# Redesigning a minibinder for a PTS system IIA component

The target was the bacterial PTS system lactose/cellobiose-specific IIA component.

Target sequence: MTEEKVQAAMMIILHAGDARAICMEALNAVAKNDFELADEKMKLASKEITKAHKIQTDAIQDEAAGEEKSEYSLLFAHAQDTLMTIMSEINLAKQIISISKTVDSRISALEAK

Starting minibinder: NEEMRQAIQILEAGAFALNRAAMRLIAQGKGNSPETKRLFRSAWVLFDEAFGLSQRLWDIEDREEQ

Structure prediction before any mutation:
Amino acid sequence: MTEEKVQAAMMIILHAGDARAICMEALNAVAKNDFELADEKMKLASKEITKAHKIQTDAIQDEAAGEEKSEYSLLFAHAQDTLMTIMSEINLAKQIISISKTVDSRISALEAK
Amino acid sequence: NEEMRQAIQILEAGAFALNRAAMRLIAQGKGNSPETKRLFRSAWVLFDEAFGLSQRLWDIEDREEQ
């Protein structure tokens, strides 16, 4: 695995990890009924995971341009798995927030009676 | 939009299966095999599509909240 691929893998893991951390902050905000903060955090998490996606897109395109044999390492495959996992977690978190808003709205309507 | 969520889930499941198959081959010392390369790249193709659909769904849902 080339040094460029090691650096790309590390940056993918770092940006995806940052996106995950922000996503967890969004869910902590939901637990405190702060849906405005949760939505703001999810937008930030989405921007961060997009950076990781861009790095992998560029890495794949650069490899396709070369004819020399590439060796895939567990680190690079793990970086791709990490990116895919955290993107899936972000999608799930958006669903959790949507469900929580619906439940909160129904509870608020009952309390107003 | 439920169709988009289902499509994303199907694409993600395929991407994970293919990438994990590639990881197993890498662990066996086959990181430079044609099979490993095909599995890894195919996983990315499926995931890249899921990613694009996810961003489109996020944009649609943001507009629906206005």

All structures and binding effects described here were predicted computationally, not measured.

## Round 1

The binder substitutions were Gln6 to Glu and Phe40 to Trp. Gln6 had no lasting contact, while Phe40 lay against target Ile60, Tyr72, Phe76, Ala77 and Gln80.

Predicted affinity fell, and the starting design remained the current lead. Glu6 stayed off the interface, and Trp40 kept most contacts, but it and binder Lys37 and Arg41 all lost target Tyr72. The larger ring may have crowded that tyrosine.

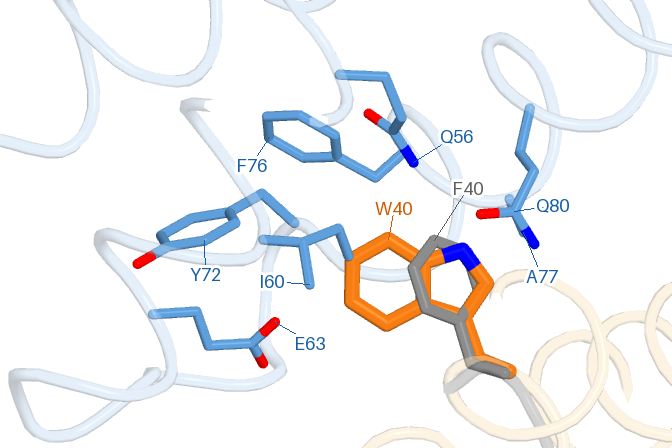
Phe40 to Trp, with the old side chain gray, the new one orange, and target residues including Ile60, Tyr72 and Phe76 blue. These views use one predicted model apiece and draw its polar contacts as dashes; the text counts only contacts that most of the models share.

## Round 2

This round combined Phe16 to Lys, Ile26 to Ser and Phe51 to Arg. On the target, Phe16 had covered Met84 and Thr85, Ile26 had met Tyr72 through Leu74, and Phe51 had touched Thr50, His53 and Met87.

The variant ranked far worse. It could not be placed reliably, plausibly because hydrophobic contacts on both binder helices had turned polar.

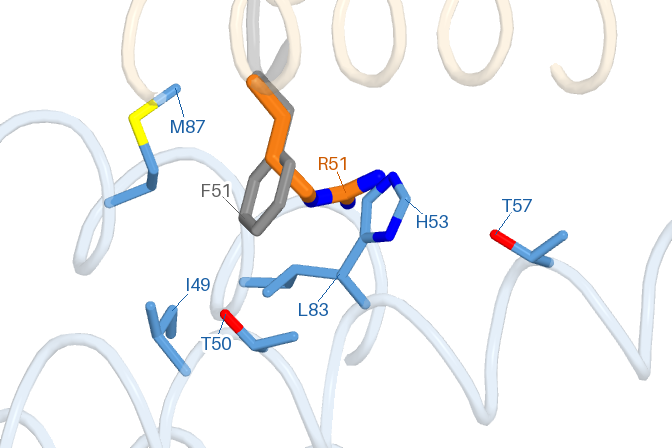
Phe51 to Arg, overlaid on the earlier pose, near target Thr50, His53 and Met87.

## Round 3

Phe16 to Tyr and Ile26 to Glu revisited those first-helix contacts, alongside Trp44 to Gln. Trp44 had spanned target His53, Gln56, Thr57, Ile60, Gln80 and Leu83.

The calculation strongly disfavored the set and found no dependable binding mode. Losing the broad indole surface was a likely contributor, though it was not tested alone.

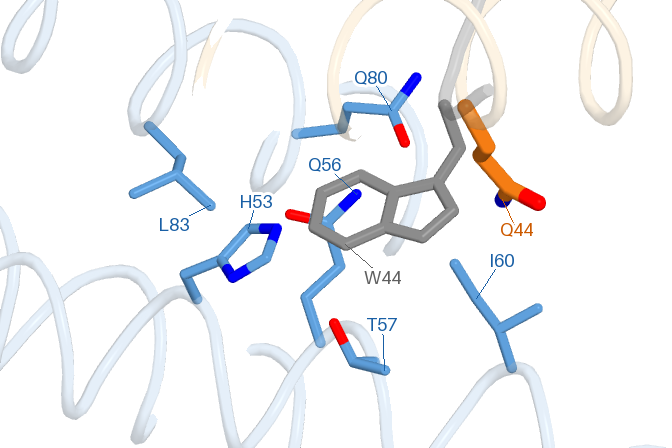
Trp44 to Gln beside target His53, Thr57, Ile60 and Leu83.

## Round 4

Asp48 to Asn, Phe51 to Gln and Trp58 to Gln all lay on the second helix. Asp48 had hydrogen-bonded to target His53, which Phe51 also touched. Trp58 had rested on target Ser46, Ile90 and Lys94 and bonded to Asn91.

A much weaker binder was expected. Asn48 kept its bond and Gln51 found one with target Asn91, but Gln58 only grazed the surface. Polar contacts apparently could not replace aromatic packing.

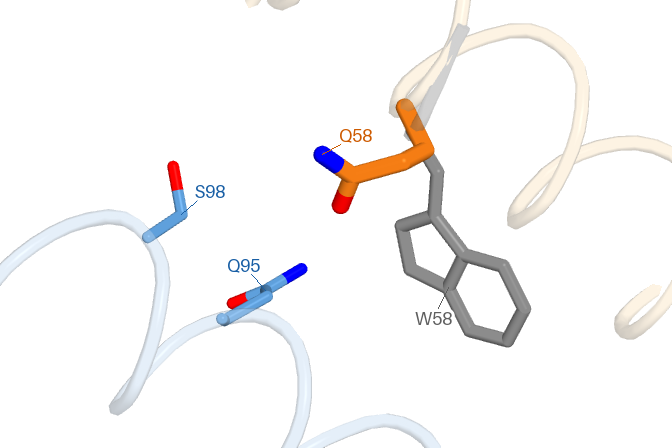
Trp58 to Gln near target Gln95 and Ser98, with the old binder overlaid on the new pose.

## Round 5

Next came Phe40 to Leu, Gln55 to Met and Arg56 to Glu. Phe40 had occupied the patch around target Phe76, Gln55 had brushed target Thr50, and Arg56 had no stable partner.

Predicted affinity rose, making this the current lead. Leu40 settled against target Ser73 and Ala77, Met55 reached target Met87, and Glu56 stayed unengaged. The added nonpolar contact between methionines may have helped, but its share could not be separated.

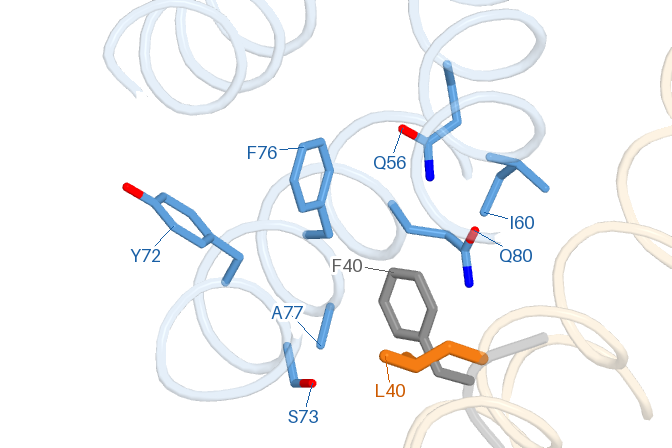
Phe40 to Leu among target Tyr72, Ser73, Phe76 and Ala77.

## Round 6

The substitutions were Ile8 to Leu, Phe16 to Val and Asp48 to His. The old residues had, respectively, skimmed target Asn91, covered Met84 and Thr85, and bonded to His53.

Together they were expected to hurt badly. Leu8 behaved like isoleucine and His48 still bonded to target His53, but Val16 scarcely reached target Met84. That made the missing ring the likeliest cause.

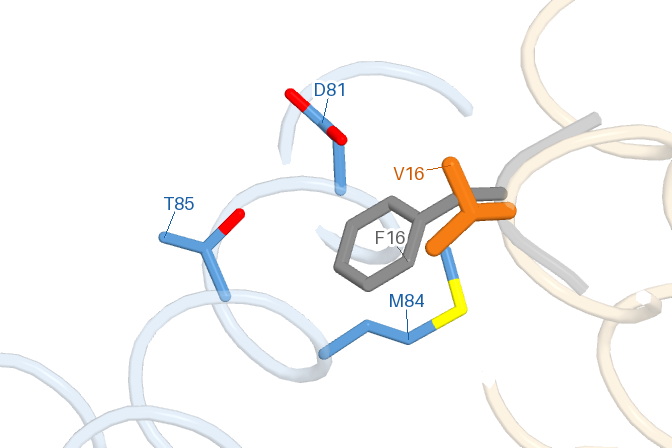
Phe16 to Val opposite target Asp81, Met84 and Thr85.

## Round 7

Ile8 to Val altered the light contact with target Asn91, and Asp48 to Gly replaced the hydrogen-bond partner of target His53.

The pair ranked far below the current lead. Val8 changed little, and Gly48 lost the bond. Glycine's flexibility may have mattered more than that loss, since it tends to destabilize helices.

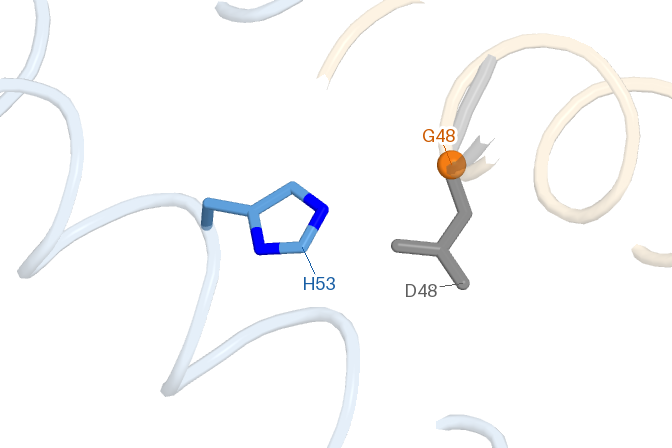
Asp48 to Gly next to target His53.

## Round 8

Gly31 to Gln, in the binder's loop, accompanied Leu40 to Arg. Gly31's backbone had bonded to target Ser73, and Leu40 had touched target Ser73 and Ala77.

Predicted affinity dropped sharply. Gln31 met target Tyr72 and Arg40 formed a salt bridge with target Asp81, but binder Asn19 lost its bond to target Gln80. The loop may have needed glycine, or arginine may have disturbed its neighbors.

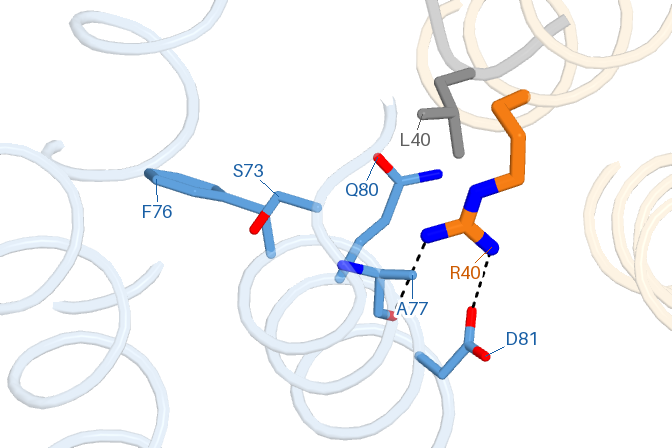
Leu40 to Arg near target Ala77, Gln80 and Asp81.

## Round 9

Trp44 to Glu, Phe47 to Gln and Asp48 to Ser changed the middle of the second helix. Trp44 and Asp48 had shared target His53, while Phe47 had nestled against target Leu83, Met84 and Met87.

This combination was heavily disfavored by the calculation, and its placement was uncertain. Removing neighboring aromatics probably stripped the interface of its hydrophobic center.

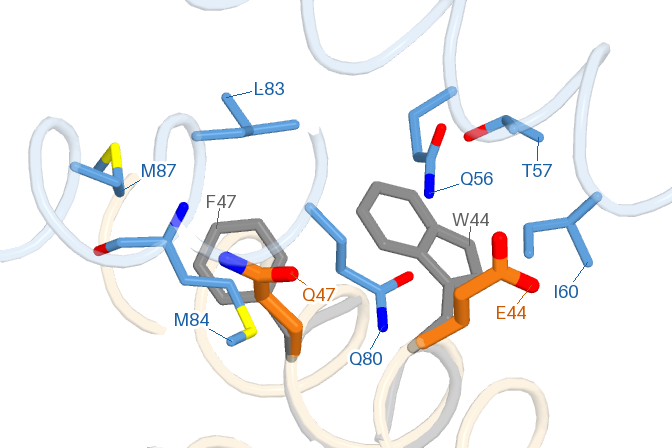
Trp44 to Glu and Phe47 to Gln, overlaid on the earlier pose, near target Ile60, Leu83 and Met87.

## Round 10

Ile10 to Arg was paired with Trp44 to Tyr. Ile10 had no persistent contact, whereas Trp44 had stretched from target Thr57 and Ile60 across to Leu83.

The design ranked better and became the current lead. Arg10 stayed off the target. Tyr44 lay against target Gln56, Thr57 and Ile60 and hydrogen-bonded to Thr57, while binder Phe47 gained target His53 and Gln56. The smaller ring may have let Phe47 settle in.

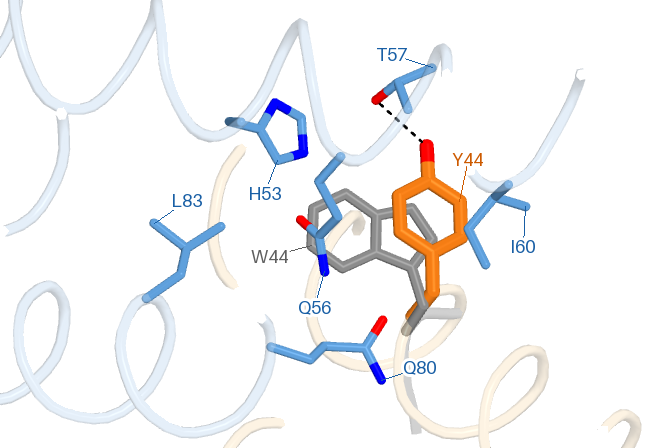
Trp44 to Tyr beside target Gln56, Thr57 and Ile60.

## Round 11

This round introduced Met23 to Lys, Arg24 to Val and Asp48 to Ser. Met23 had grazed target Ala77, Arg24 had no regular partner, and Asp48 had bonded to target His53.

The set was expected to help and was carried forward. Lys23 leaned on target Ala77 and formed a salt bridge with target Asp81, which also gained a bond from binder Asn19. Charge pairing was the likely benefit. Ser48 hardly touched target His53, so that hydrogen bond appeared dispensable.

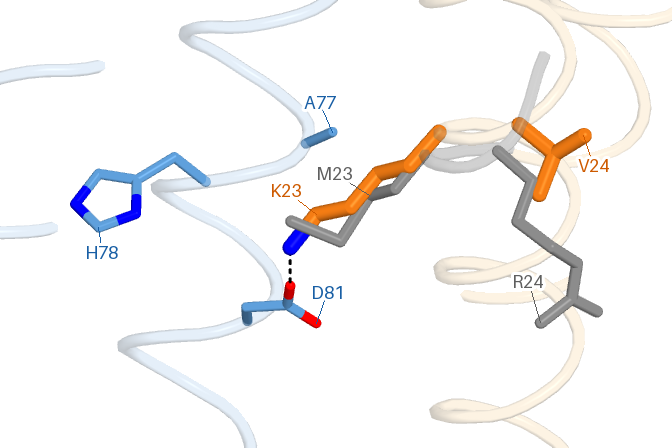
Met23 to Lys and Arg24 to Val with target Ala77, His78 and Asp81.

## Round 12

Val24 to Arg and Tyr44 to Trp restored earlier residues, joined by Gln28 to Glu. Only Tyr44 had engaged the target, at Gln56, Thr57 and Ile60.

Predicted affinity fell steeply. Trp44 touched more of the target and still bonded to Thr57, but binder Phe47 lost target Gln56, and binder Asn19 lost its bond to target Asp81. The larger ring may have compromised other contacts, though the accompanying substitutions could also have contributed.

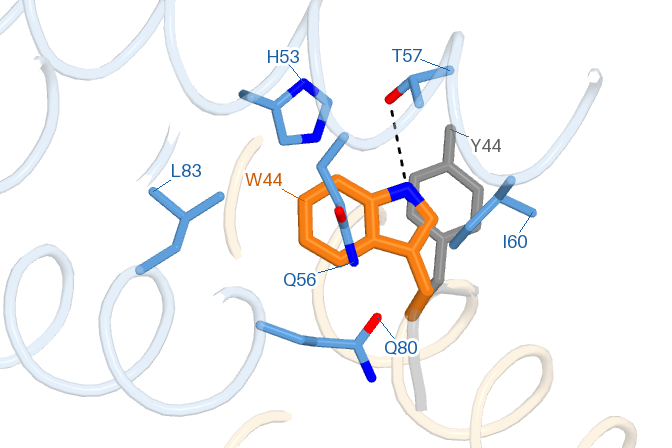
Tyr44 to Trp among target His53, Gln56, Thr57 and Leu83.

## Round 13

Phe16 to His, Lys23 to Phe and Val45 to Ser came together. Phe16 had covered target Met84 and Thr85, Lys23 had paired with target Asp81, and Val45 had no lasting contact.

The result was expected to be a far weaker binder. Phe23 spread over target Leu74, Ala77, His78 and Asp81, His16 made only glancing contact, and Ser45 stayed free. The extra packing seemingly could not repay the lost salt bridge and phenylalanine contact.

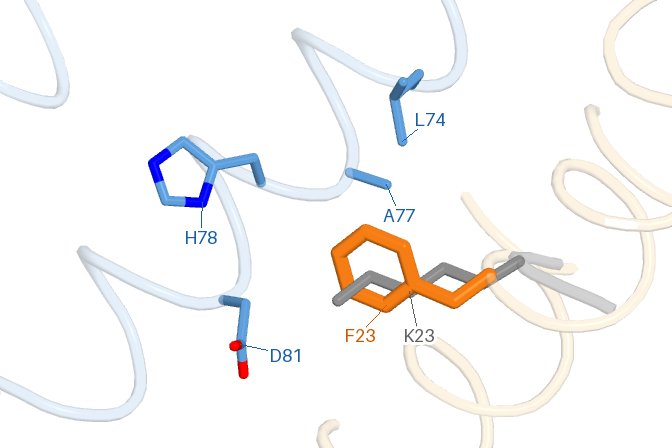
Lys23 to Phe against target Leu74, Ala77, His78 and Asp81.

## Round 14

Asn19 to Val was tried with Met55 to Val. Asn19 had bonded to target Gln80, Asp81 and the Ala77 backbone, and Met55 had touched target Met87.

The calculation strongly disfavored the pair. Val19 sat against target Asp81 and Met84 without hydrogen bonds, and Val55 lost contact. Valine probably lacked the polarity for one site and the reach for the other.

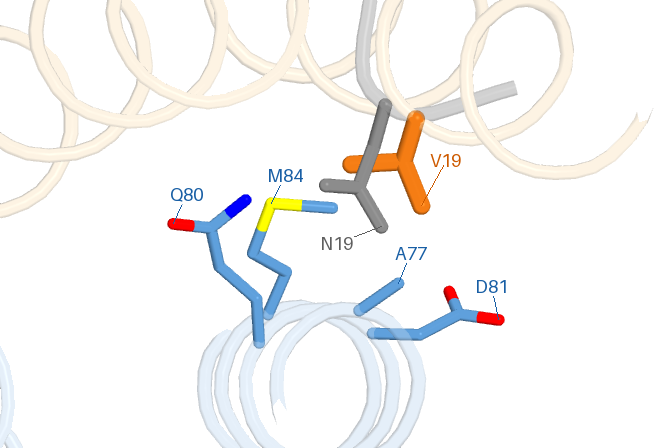
Asn19 to Val near target Ala77, Gln80, Asp81 and Met84.

## Round 15

The substitutions were Glu12 to Thr, Phe47 to Leu and Glu65 to Gln. On the target, Glu12 had skimmed Ser88 and Asn91, Phe47 had bridged from His53 and Gln56 to the Met84 patch, and Glu65 had paired with Lys101 near Asp39.

The variant ranked much worse. Thr12 remained peripheral, Gln65 gave up the salt bridge, and Leu47 kept only target Leu83, Met84 and Met87. Leucine seemed too small to span both target helices.

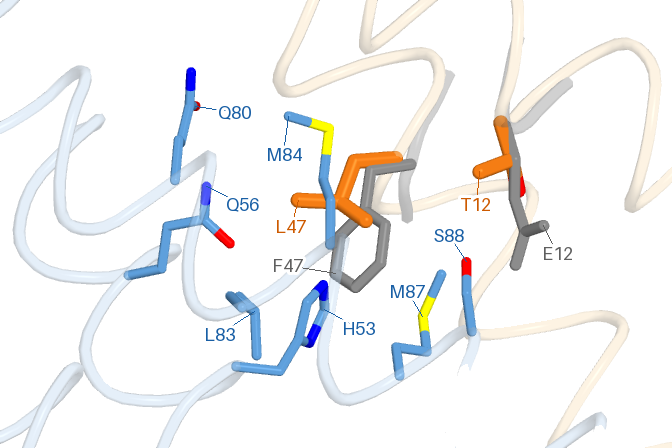
Phe47 to Leu and Glu12 to Thr with target His53, Gln56, Met87 and Ser88.

## Round 16

Asn32 to Asp joined Phe47 to Asn and Met55 to Glu. Asn32 had brushed target Glu68 and Ser70, while Phe47 and Met55 had shared target Met87.

These were expected to hurt greatly. Asp32 changed little, Asn47 retained only target Met84, and Glu55 left target Met87. Binder Trp58 also lost much of its hold, suggesting that the polar replacements loosened packing further along the helix.

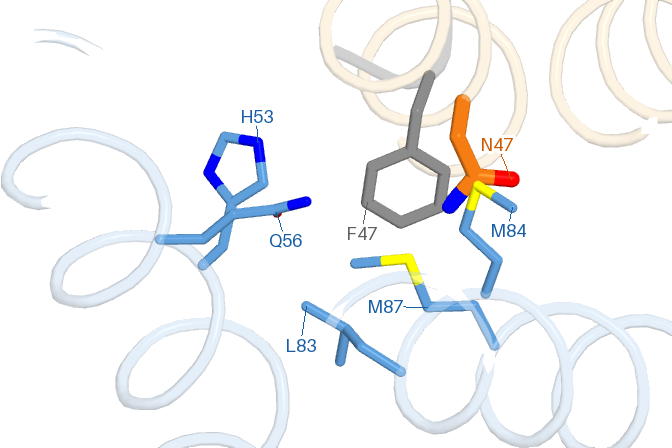
Phe47 to Asn facing target His53, Leu83, Met84 and Met87.

## Round 17

This round combined Glu12 to Tyr, Ala15 to Gln and Phe51 to Val. Glu12 and Ala15 had lightly touched target Ser88 and Met84, respectively, while Phe51 had pressed against target Ile49, Thr50, His53 and Met87.

Predicted affinity fell a long way, and no trustworthy arrangement emerged. Added bulk on the first helix or lost packing on the second could have been responsible.

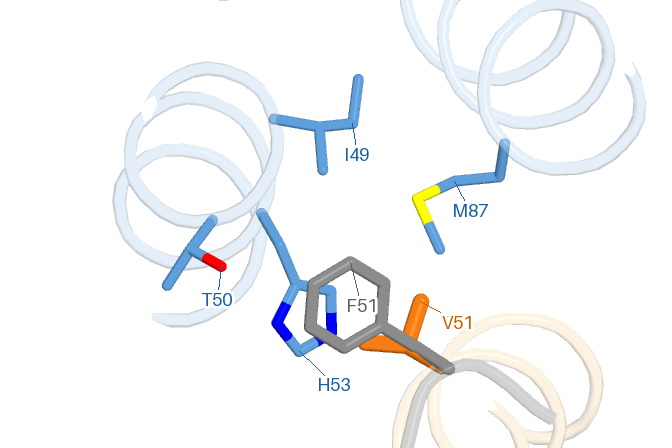
Phe51 to Val beside target Ile49, Thr50, His53 and Met87.

## What the predictions favored

The best design came from round 11 and ranked far better than the start. It carried Ile10 to Arg, Met23 to Lys, Arg24 to Val, Phe40 to Leu, Trp44 to Tyr, Asp48 to Ser, Gln55 to Met and Arg56 to Glu.

Final sequence: NEEMRQAIQRLEAGAFALNRAAKVLIAQGKGNSPETKRLLRSAYVLFSEAFGLSMELWDIEDREEQ

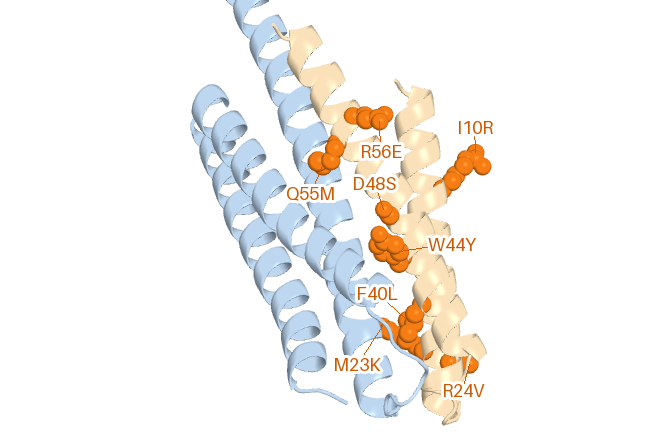
The final complex, with the target pale blue, the binder pale orange and side chains that differ from the start as orange spheres.

Because substitutions always came in groups, individual preferences remained inferences. The predictions favored a hydrophobic binder face: Phe16, Phe47, Phe51 and Met55 around target Met84 and Met87, with Trp58 by target Ile90. Moderate size suited binder positions 40 and 44, where leucine and tyrosine were retained.

Favored designs also had well-placed polar groups. Binder Asn19 and Lys23 converged on target Asp81, binder Glu65 paired with target Lys101, and the backbone of binder Gly31 bonded to target Ser70 and Ser73.

The calculations argued against shrinking the aromatics at binder positions 16, 47, 51 and 58 or making them polar, replacing Asn19 or Lys23 with hydrophobic residues, and putting arginine at 40 or glycine at 48.